Scientist: The target is the Mu-like prophage FluMu N-terminal domain-containing protein from Salmonella.

Target sequence: MIYITSKRDGFWRCGVSHSEATTAYPDDRFTPDELARLEAEPMLIVSRDAPGDDGARTQVQALKSALQKAEADVDHLSGQVLTLQKQVSDLTEQLAETQDARDSLTAKLTAMTKERDALKASAKGDKPAAKK

Starting minibinder: SKGAQARRARKRKELIGEGEAALRRYKRRLRELKRQLAEAEGDPHEELDILNQIGQNQADHVRTMIILSAQVAAQ

The two are predicted to dock like this:
């Protein structure tokens, strides 16, 4: 099989209008002189190999290997995110406990201040000195 | 400044939720693309197209995980 691809669609050479799409021909489709002229033409890509398959297979294997590594990296990052989420959850719980303790102490301080003010008012009313 | 802090905290929580949803979508997409890749065995041009889609999906997955990690650490 001979595969011919033209750089310009409709490029005419050796009795054939050549396509930008690769076209397969039997080995005996062209005379030796015609084949030599086709192979010499800068506008034509002439090959005995099916276009692109070996290069694509090589790229496929390389990409499969790279993507296996990338999937492992994603799994590792997933573990890091779960660890961070647990740390945030623990810190959020500690913050809530601290806020509850602060609210409790604030309420106690308010009650003690109220009791202090009541005792000061009672002592003032009980024992006014007549010295004045 | 207190209203500004509340708006930033709400925005961050919303972004974390959106990031987690995106991570679930990337996992689901990868599973589907792996299925398509197995069906394309023997056609290296189709395999390449699917592998490129997998590569883009994983790049987006990694980027989103990095952003999510930063947002979670900032809480």
């Amino acid at each position: 099989m001979i595969y011919i691809t033209s750089k310009r669609d409709g490029f005419w050479r050796c009795g054939v209008s050549h396509s930008e799409a690769t076209t397969a021909y039997p080995d005996d489709r062209f005379t030796p002189d015609e084949l030599a002229r086709l192979e010499a033409e800068p506008m034509l890509i002439v090959s005995r190999d099916a276009p692109g398959d070996d290069g694509a297979r090589t790229q496929v294997q390389a990409l499969k290997s790279a993507l296996q590594k990338a999937e492992a990296d994603v799994d590792h990052l997933s573990g890091q995110v779960l660890t961070l989420q647990k740390q945030v959850s623990d810190l959020t719980e500690q913050l809530a406990e601290t806020q509850d303790a602060r609210d409790s102490l604030t309420a106690k301080l308010t009650a003690m201040t109220k009791e202090r003010d009541a005792l000061k008012a009672s002592a003032k009313g009980d024992k006014p000195a007549a010295k004045k | 400044s207190k209203g500004a802090q509340a708006r930033r905290a709400r925005k961050r929580k919303e972004l974390i939720g959106e990031g987690e949803a995106a991570l679930r979508r990337y996992k689901r997409r990868l599973r589907e693309l792996k299925r398509q890749l197995a069906e394309a065995e023997g056609d290296p041009h189709e395999e390449l197209d699917i592998l490129n889609q997998i590569g883009q999906n994983q790049a987006d997955h990694v980027r989103t995980m990095i952003i999510l990690s930063a947002q979670v650490a900032a809480q």

Every structure and binding outcome here is a computed prediction, and none is a measurement.

Briefly, for the first trial: the binder swap K13→R and binding?

Colleague: No predicted effect. Neither lysine nor arginine at this spot in the binder's first helix keeps a contact with the target, and both are positively charged. The starting design remains the current lead.

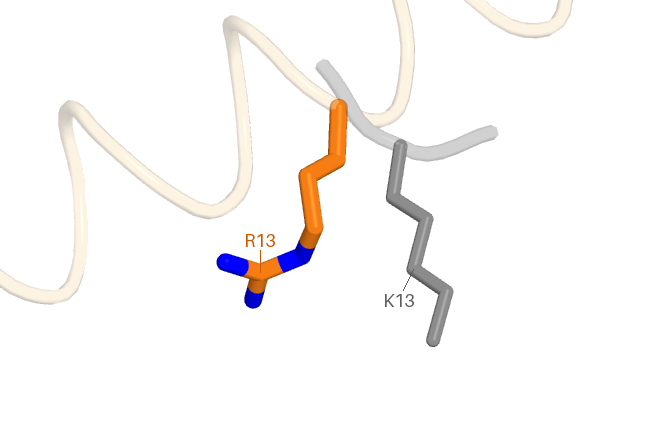
Binder swap K13→R, with the old side chain gray and the new one orange; target residues, blue in close-ups, are too distant to appear here. These views use one predicted model apiece and draw its polar contacts as dashes; the discussion ignores those that don't recur across predictions.

Scientist: What would you expect E20→S/L51→D/H61→K to do to the strength of binding, if anything?

Colleague: Probably weaken it, so the current lead stays. Binder E20 hydrogen-bonds to target Q85, binder H61 rests on target V74, and binder L51, in the second helix, sits against target V60, L63, K64 and L67. The variant has no reliable placement. A carboxylate in that largely hydrophobic patch is a plausible cause, though the swaps aren't separated.

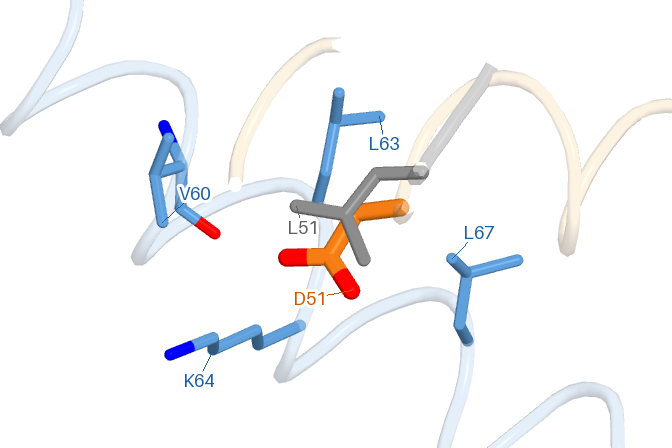
L51→D beside target V60, L63, K64 and L67, with the variant laid onto the earlier pose.

Scientist: How does L51→A alone look for binding?

Colleague: Poor; predicted binding deteriorates, and leucine stays. With only a methyl group in place of the side chain that covers target V60, L63, K64 and L67, the binder no longer docks convincingly. That suggests the patch needs nonpolar bulk.

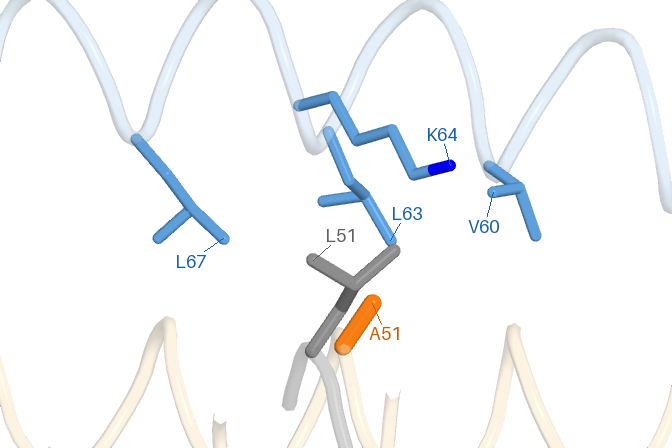
L51→A with target V60, L63, K64 and L67.

Scientist: Would you expect N52→L to loosen this binder's hold on the target?

Colleague: No, the modelled hold tightens greatly, and this becomes the current lead. Direct contacts don't explain it: binder N52 only grazes target L63, and the leucine has no lasting partner. Leucine favors a helix more than asparagine does, so it may steady the second helix.

The pose also shifts. Binder K13 gains a salt bridge to target E93, and binder I16 settles against target Q85 and K86. Meanwhile, binder E20, H61 and M65 lose their respective contacts with target Q85, V74 and L77.

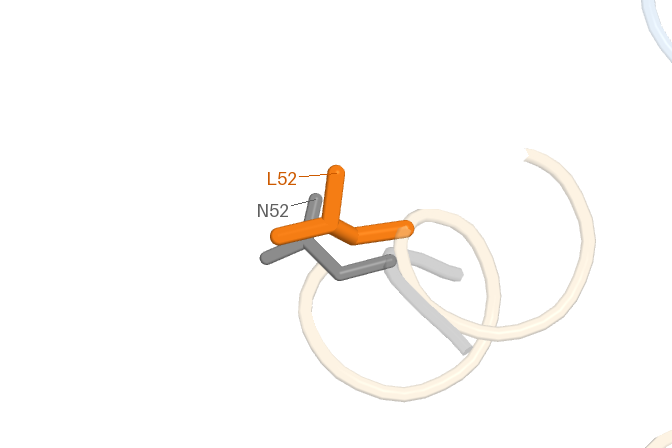
N52→L, with the old binder laid onto the new pose and no target residue near enough to draw.

Scientist: Briefly: L51→N and binding?

Colleague: Impairs it severely in the prediction, so the swap is dropped. Leucine's packing against target V60, L63, K64 and L67 gives way to an uncertain pose. Asparagine is close to leucine in size but polar, so size alone seems insufficient here.

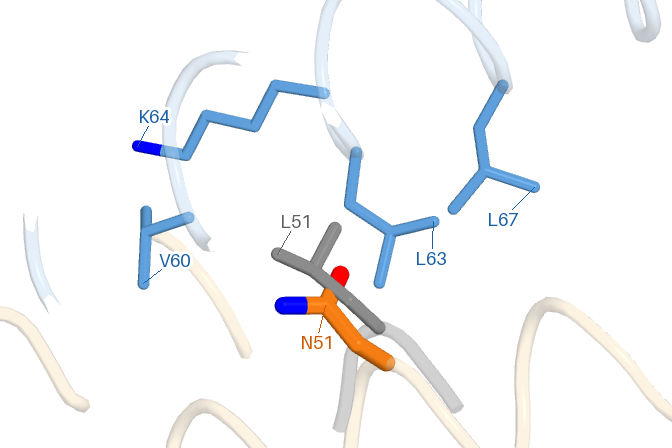
L51→N near target V60, L63, K64 and L67, with the variant superimposed on the earlier pose.

Scientist: What would you expect L51→I to do to binding strength?

Colleague: Probably nothing, and the current lead stands. Isoleucine keeps target L63 and L67 while giving up V60 and K64. Elsewhere, binder K27 gains a salt bridge to target D75, and binder P44 leaves target R57. A differently branched hydrocarbon appears adequate if it still covers the target's leucines.

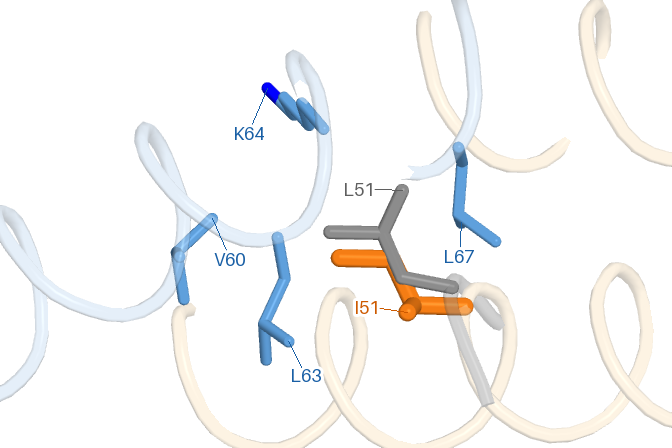
L51→I among target V60, L63, K64 and L67.

Scientist: How does A9→L look for binding?

Colleague: Unremarkable, with predicted binding unchanged. Early in the binder's first helix, alanine just brushes target E93, whereas leucine reaches far enough to lie against it. A hydrocarbon probably gains little beside a charged residue, and the swap isn't kept.

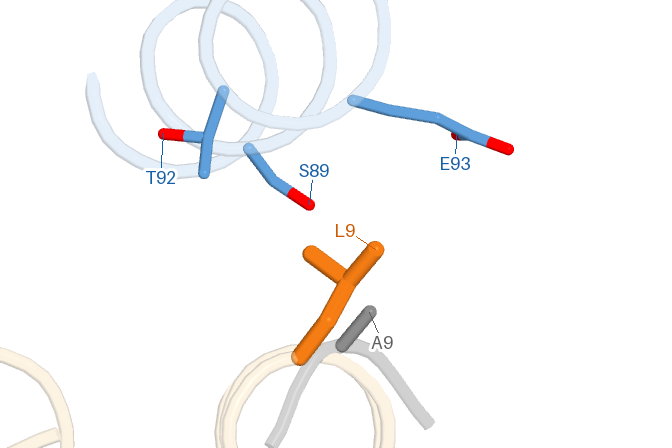
A9→L with target S89, T92 and E93.

Scientist: Would you expect Q5→M/E20→L/K34→R to loosen the hold?

Colleague: Yes, the computed hold loosens sharply, and none of these carries forward. All lie in the first helix. In the current lead, binder Q5 skims target A96, binder E20 lies against target L82 and K86 and forms a salt bridge with the latter, and binder K34 pairs with target E71. The variant can't be placed with confidence. Arginine preserves its position's charge while leucine removes one, so I suspect E20→L, but this trial doesn't isolate it.

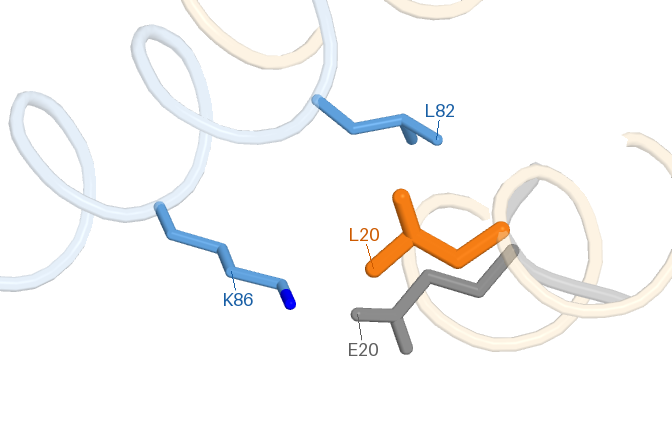
E20→L beside target L82 and K86, with the variant laid onto the earlier pose.

Scientist: In brief, V72→A and binding?

Colleague: No effect is predicted, so valine stays. Near the end of the binder's second helix, V72 leans on target Q85, which alanine hardly reaches. That peripheral packing seems to contribute little.

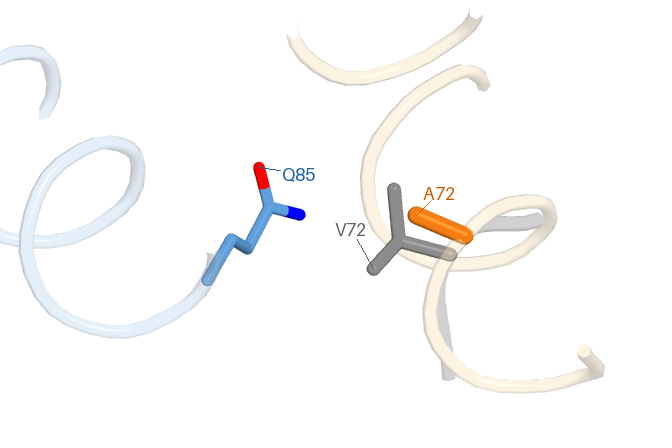
V72→A next to target Q85.

Scientist: What, if anything, would you expect from Y26→M/E47→L/L48→A?

Colleague: Much weaker predicted binding, leaving the current lead in place. Binder Y26 contacts target V74; binder E47 touches target V60 and pairs with K64; and binder L48 covers target A56, Q59 and V60. After the swaps, no dependable pose emerges. Losing a ring, a charge and a bulky side chain together may remove too much support, but the share of each is unknown.

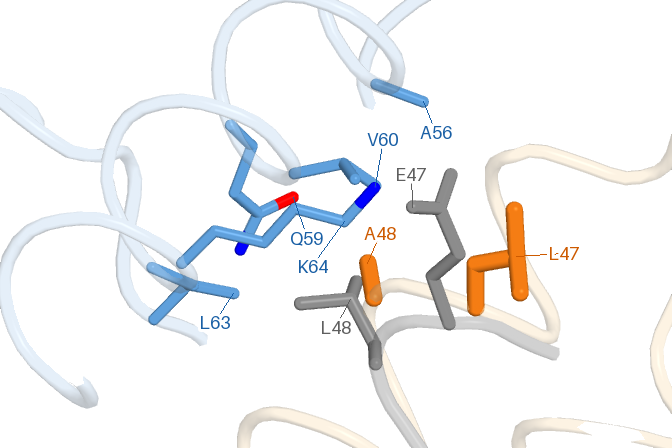
L48→A and E47→L with target A56, Q59, V60, L63 and K64.

Scientist: How does L37→D/L48→N/L51→M look for binding?

Colleague: Unremarkable: modelled binding is about the same, and the current lead stays. Binder position 37 trades packing against target K64 for a salt bridge with it. Binder N48 only grazes target V60 and L63, giving up leucine's fuller contact, and binder P44 loses target R57. Binder M51 lets go of target V60 but still covers L63, K64 and L67, as suits a long nonpolar side chain. Gains and losses may be cancelling.

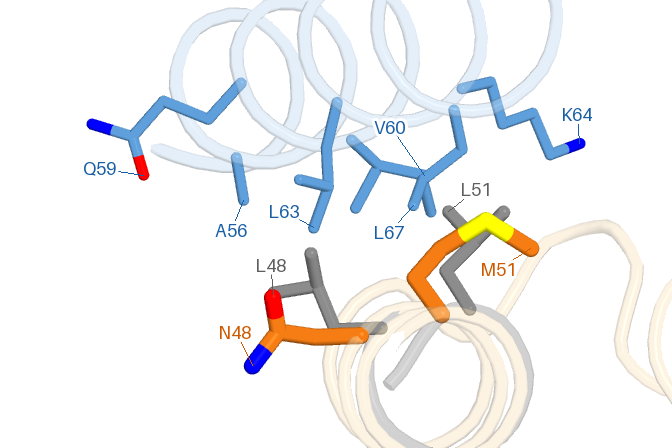
L51→M and L48→N with target A56, Q59, V60, L63, K64 and L67.

Scientist: Would you expect K13→I/I16→L/E20→K to loosen the binder's grip?

Colleague: Yes, it is predicted to loosen a great deal, so these are set aside. The salt bridges from binder K13 to target E93 and from binder E20 to target K86 disappear. Binder L16 keeps target Q85 but not K86, and binder K20 scarcely reaches target L82. Binder L23, Y26 and Q58 also lose contacts, although H61 regains target V74. Lost charge pairing, perhaps with repulsion between the new lysine and target K86, is a reasonable reading of the combined result.

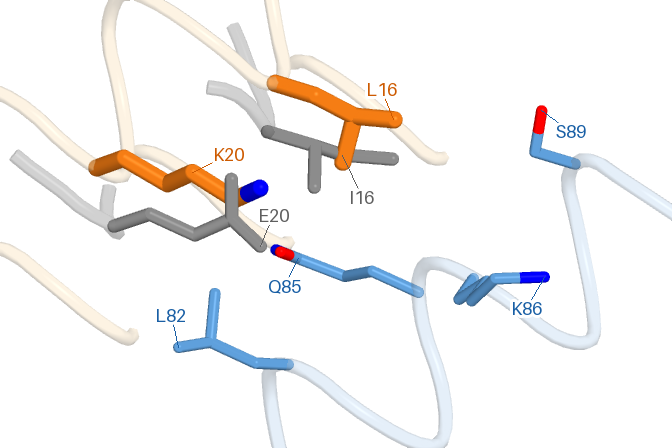
I16→L and E20→K with target L82, Q85, K86 and S89.

Scientist: Briefly: E20→L/Y26→F/L52→M and binding?

Colleague: Impairs it, by prediction, and the current lead is retained. Binder L20 can't form the salt bridge to target K86 and merely brushes L82 and Q85. Binder F26, lacking tyrosine's hydroxyl, no longer holds target V74, and position 52 still has no steady partner. Binder K13, I16 and L23 lose contacts while H61 and M65 gain some, so packing moves toward the second helix. Replacing E20 again accompanies a decline, but again alongside other swaps.

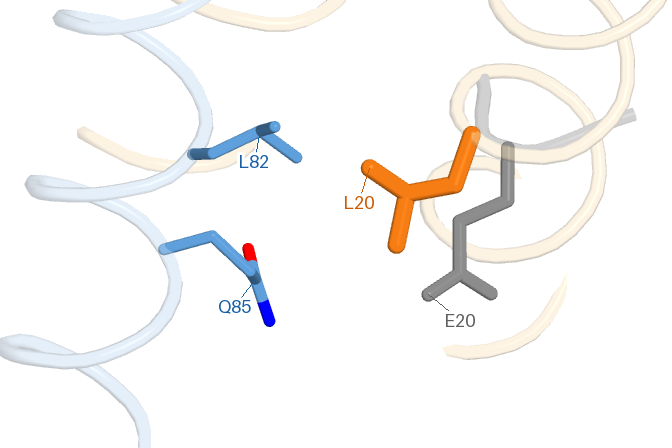
E20→L near target L82 and Q85, with the old binder laid onto the new pose.

Scientist: What would you expect R10→K/E47→Q/I50→V to do to binding strength?

Colleague: Probably nothing, so they aren't adopted. Binder positions 10 and 50 make no persistent target contact before or after. Binder Q47 still rests on target V60 but loses glutamate's salt bridge to target K64, which suggests that this particular charge pair is dispensable.

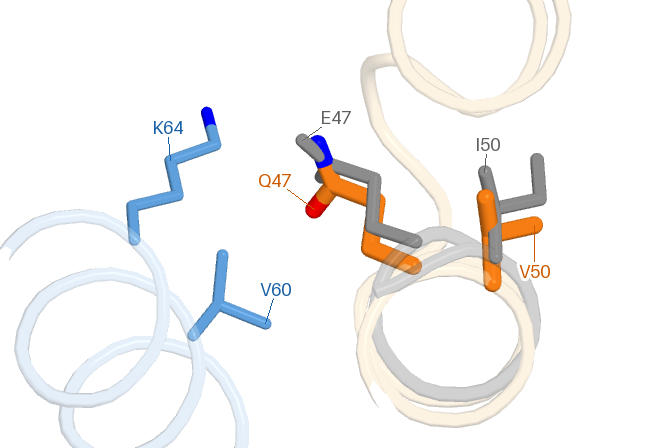
E47→Q and I50→V with target V60 and K64.

Scientist: How does L23→F/L30→M/L52→A look for binding?

Colleague: Promising: predicted binding improves, and this becomes the current lead. Binder F23 keeps leucine's contacts with target S78 and L82 and extends to D75. Binder K27, a helical turn away, now lies against target D75 and forms a salt bridge with it. Binder M30 only skims target E71, where leucine packed, and binder A52, like L52, has no steady contact.

The broad ring may fill the space along the target helix better, though no swap can take sole credit. Alanine also favors helices, which fits a structural role for position 52.

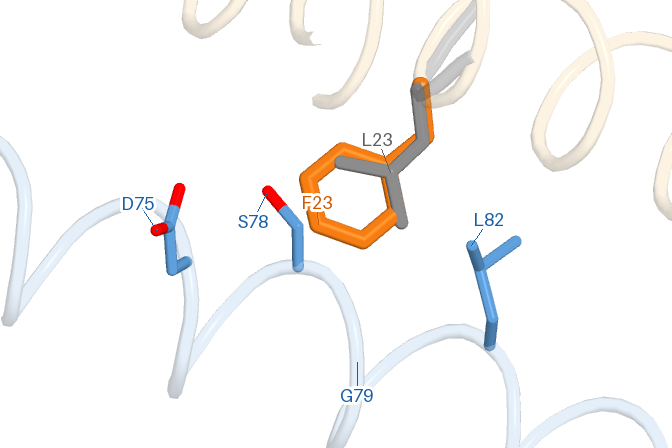
L23→F with target D75, S78, G79 and L82.

Scientist: Would you expect P44→V to loosen the hold?

Colleague: No, the modelled hold is unchanged, and proline stays. At the start of the binder's second helix, either residue offers a small nonpolar surface to target A56 and R57. Binder R12 picks up target S89 while binder L48 loses target A56, with no evident net effect.

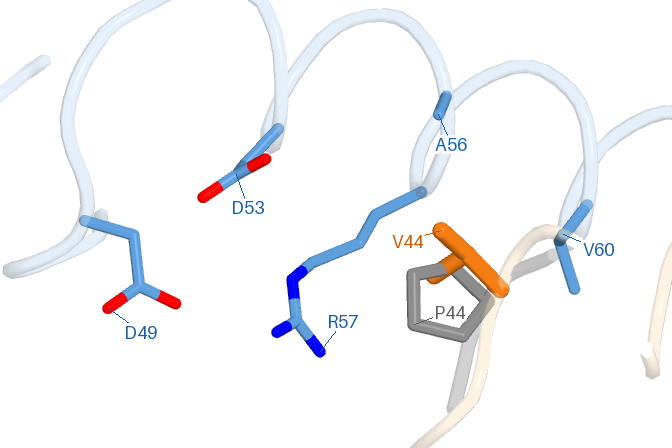
P44→V with target D49, D53, A56, R57 and V60.

Scientist: Briefly: K27→I/E41→I/G42→S and binding?

Colleague: No predicted effect, so the current lead stands. Binder I27 gives up the salt bridge to target D75 and hardly reaches that residue. In the binder's loop, I41 newly brushes target K64, while position 42 stays out of steady contact. The bridge to target D75 therefore looks nonessential.

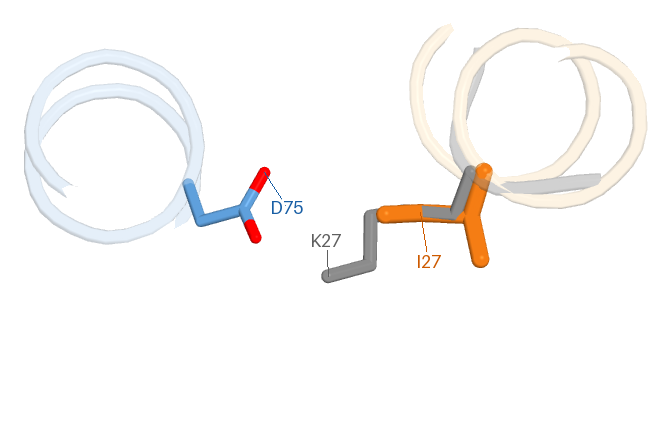
K27→I beside target D75.

Scientist: Which design comes out best overall, and what does this target want from a binder?

Colleague: The best carries L23→F/L30→M/N52→A relative to the start. It is predicted to bind far better, with a confidently modelled interface.

Final sequence: SKGAQARRARKRKELIGEGEAAFRRYKRRMRELKRQLAEAEGDPHEELDILAQIGQNQADHVRTMIILSAQVAAQ

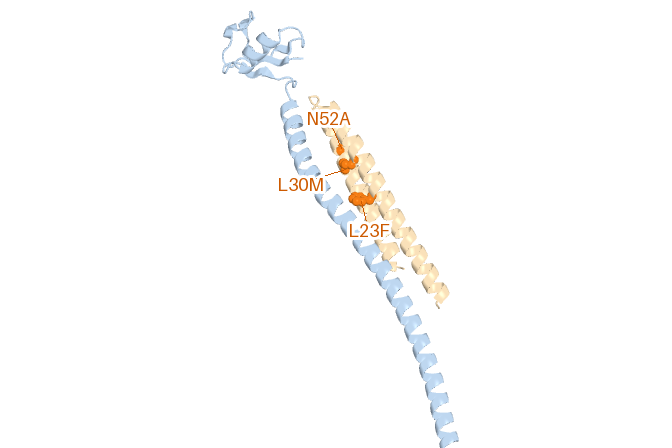
The whole final complex, with the target pale blue, the binder pale orange and side chains that differ from the start as orange spheres.

The predictions favor a sizeable nonpolar side chain at binder position 51, against target L63 and L67. Leucine or isoleucine serves, as does methionine in the combination tried. Further along, they favor binder F23 against target D75, S78 and L82, and binder Y26 on target V74. They also favor binder I16 on target Q85 and K86, flanked by complementary charges: binder E20 with target K86, and binder K13 with target E93. The case for these first-helix residues rests on contacts and combined swaps. At binder position 52, a helix-friendly leucine or alanine appears preferable to asparagine, even without a steady target contact.

The predictions argue against a small or polar residue at binder position 51 and, less directly, against replacing E20 or stripping Y26, E47 and L48 together. They are more forgiving at binder positions 9, 44 and 72, and about the salt bridges made by binder K27 and E47.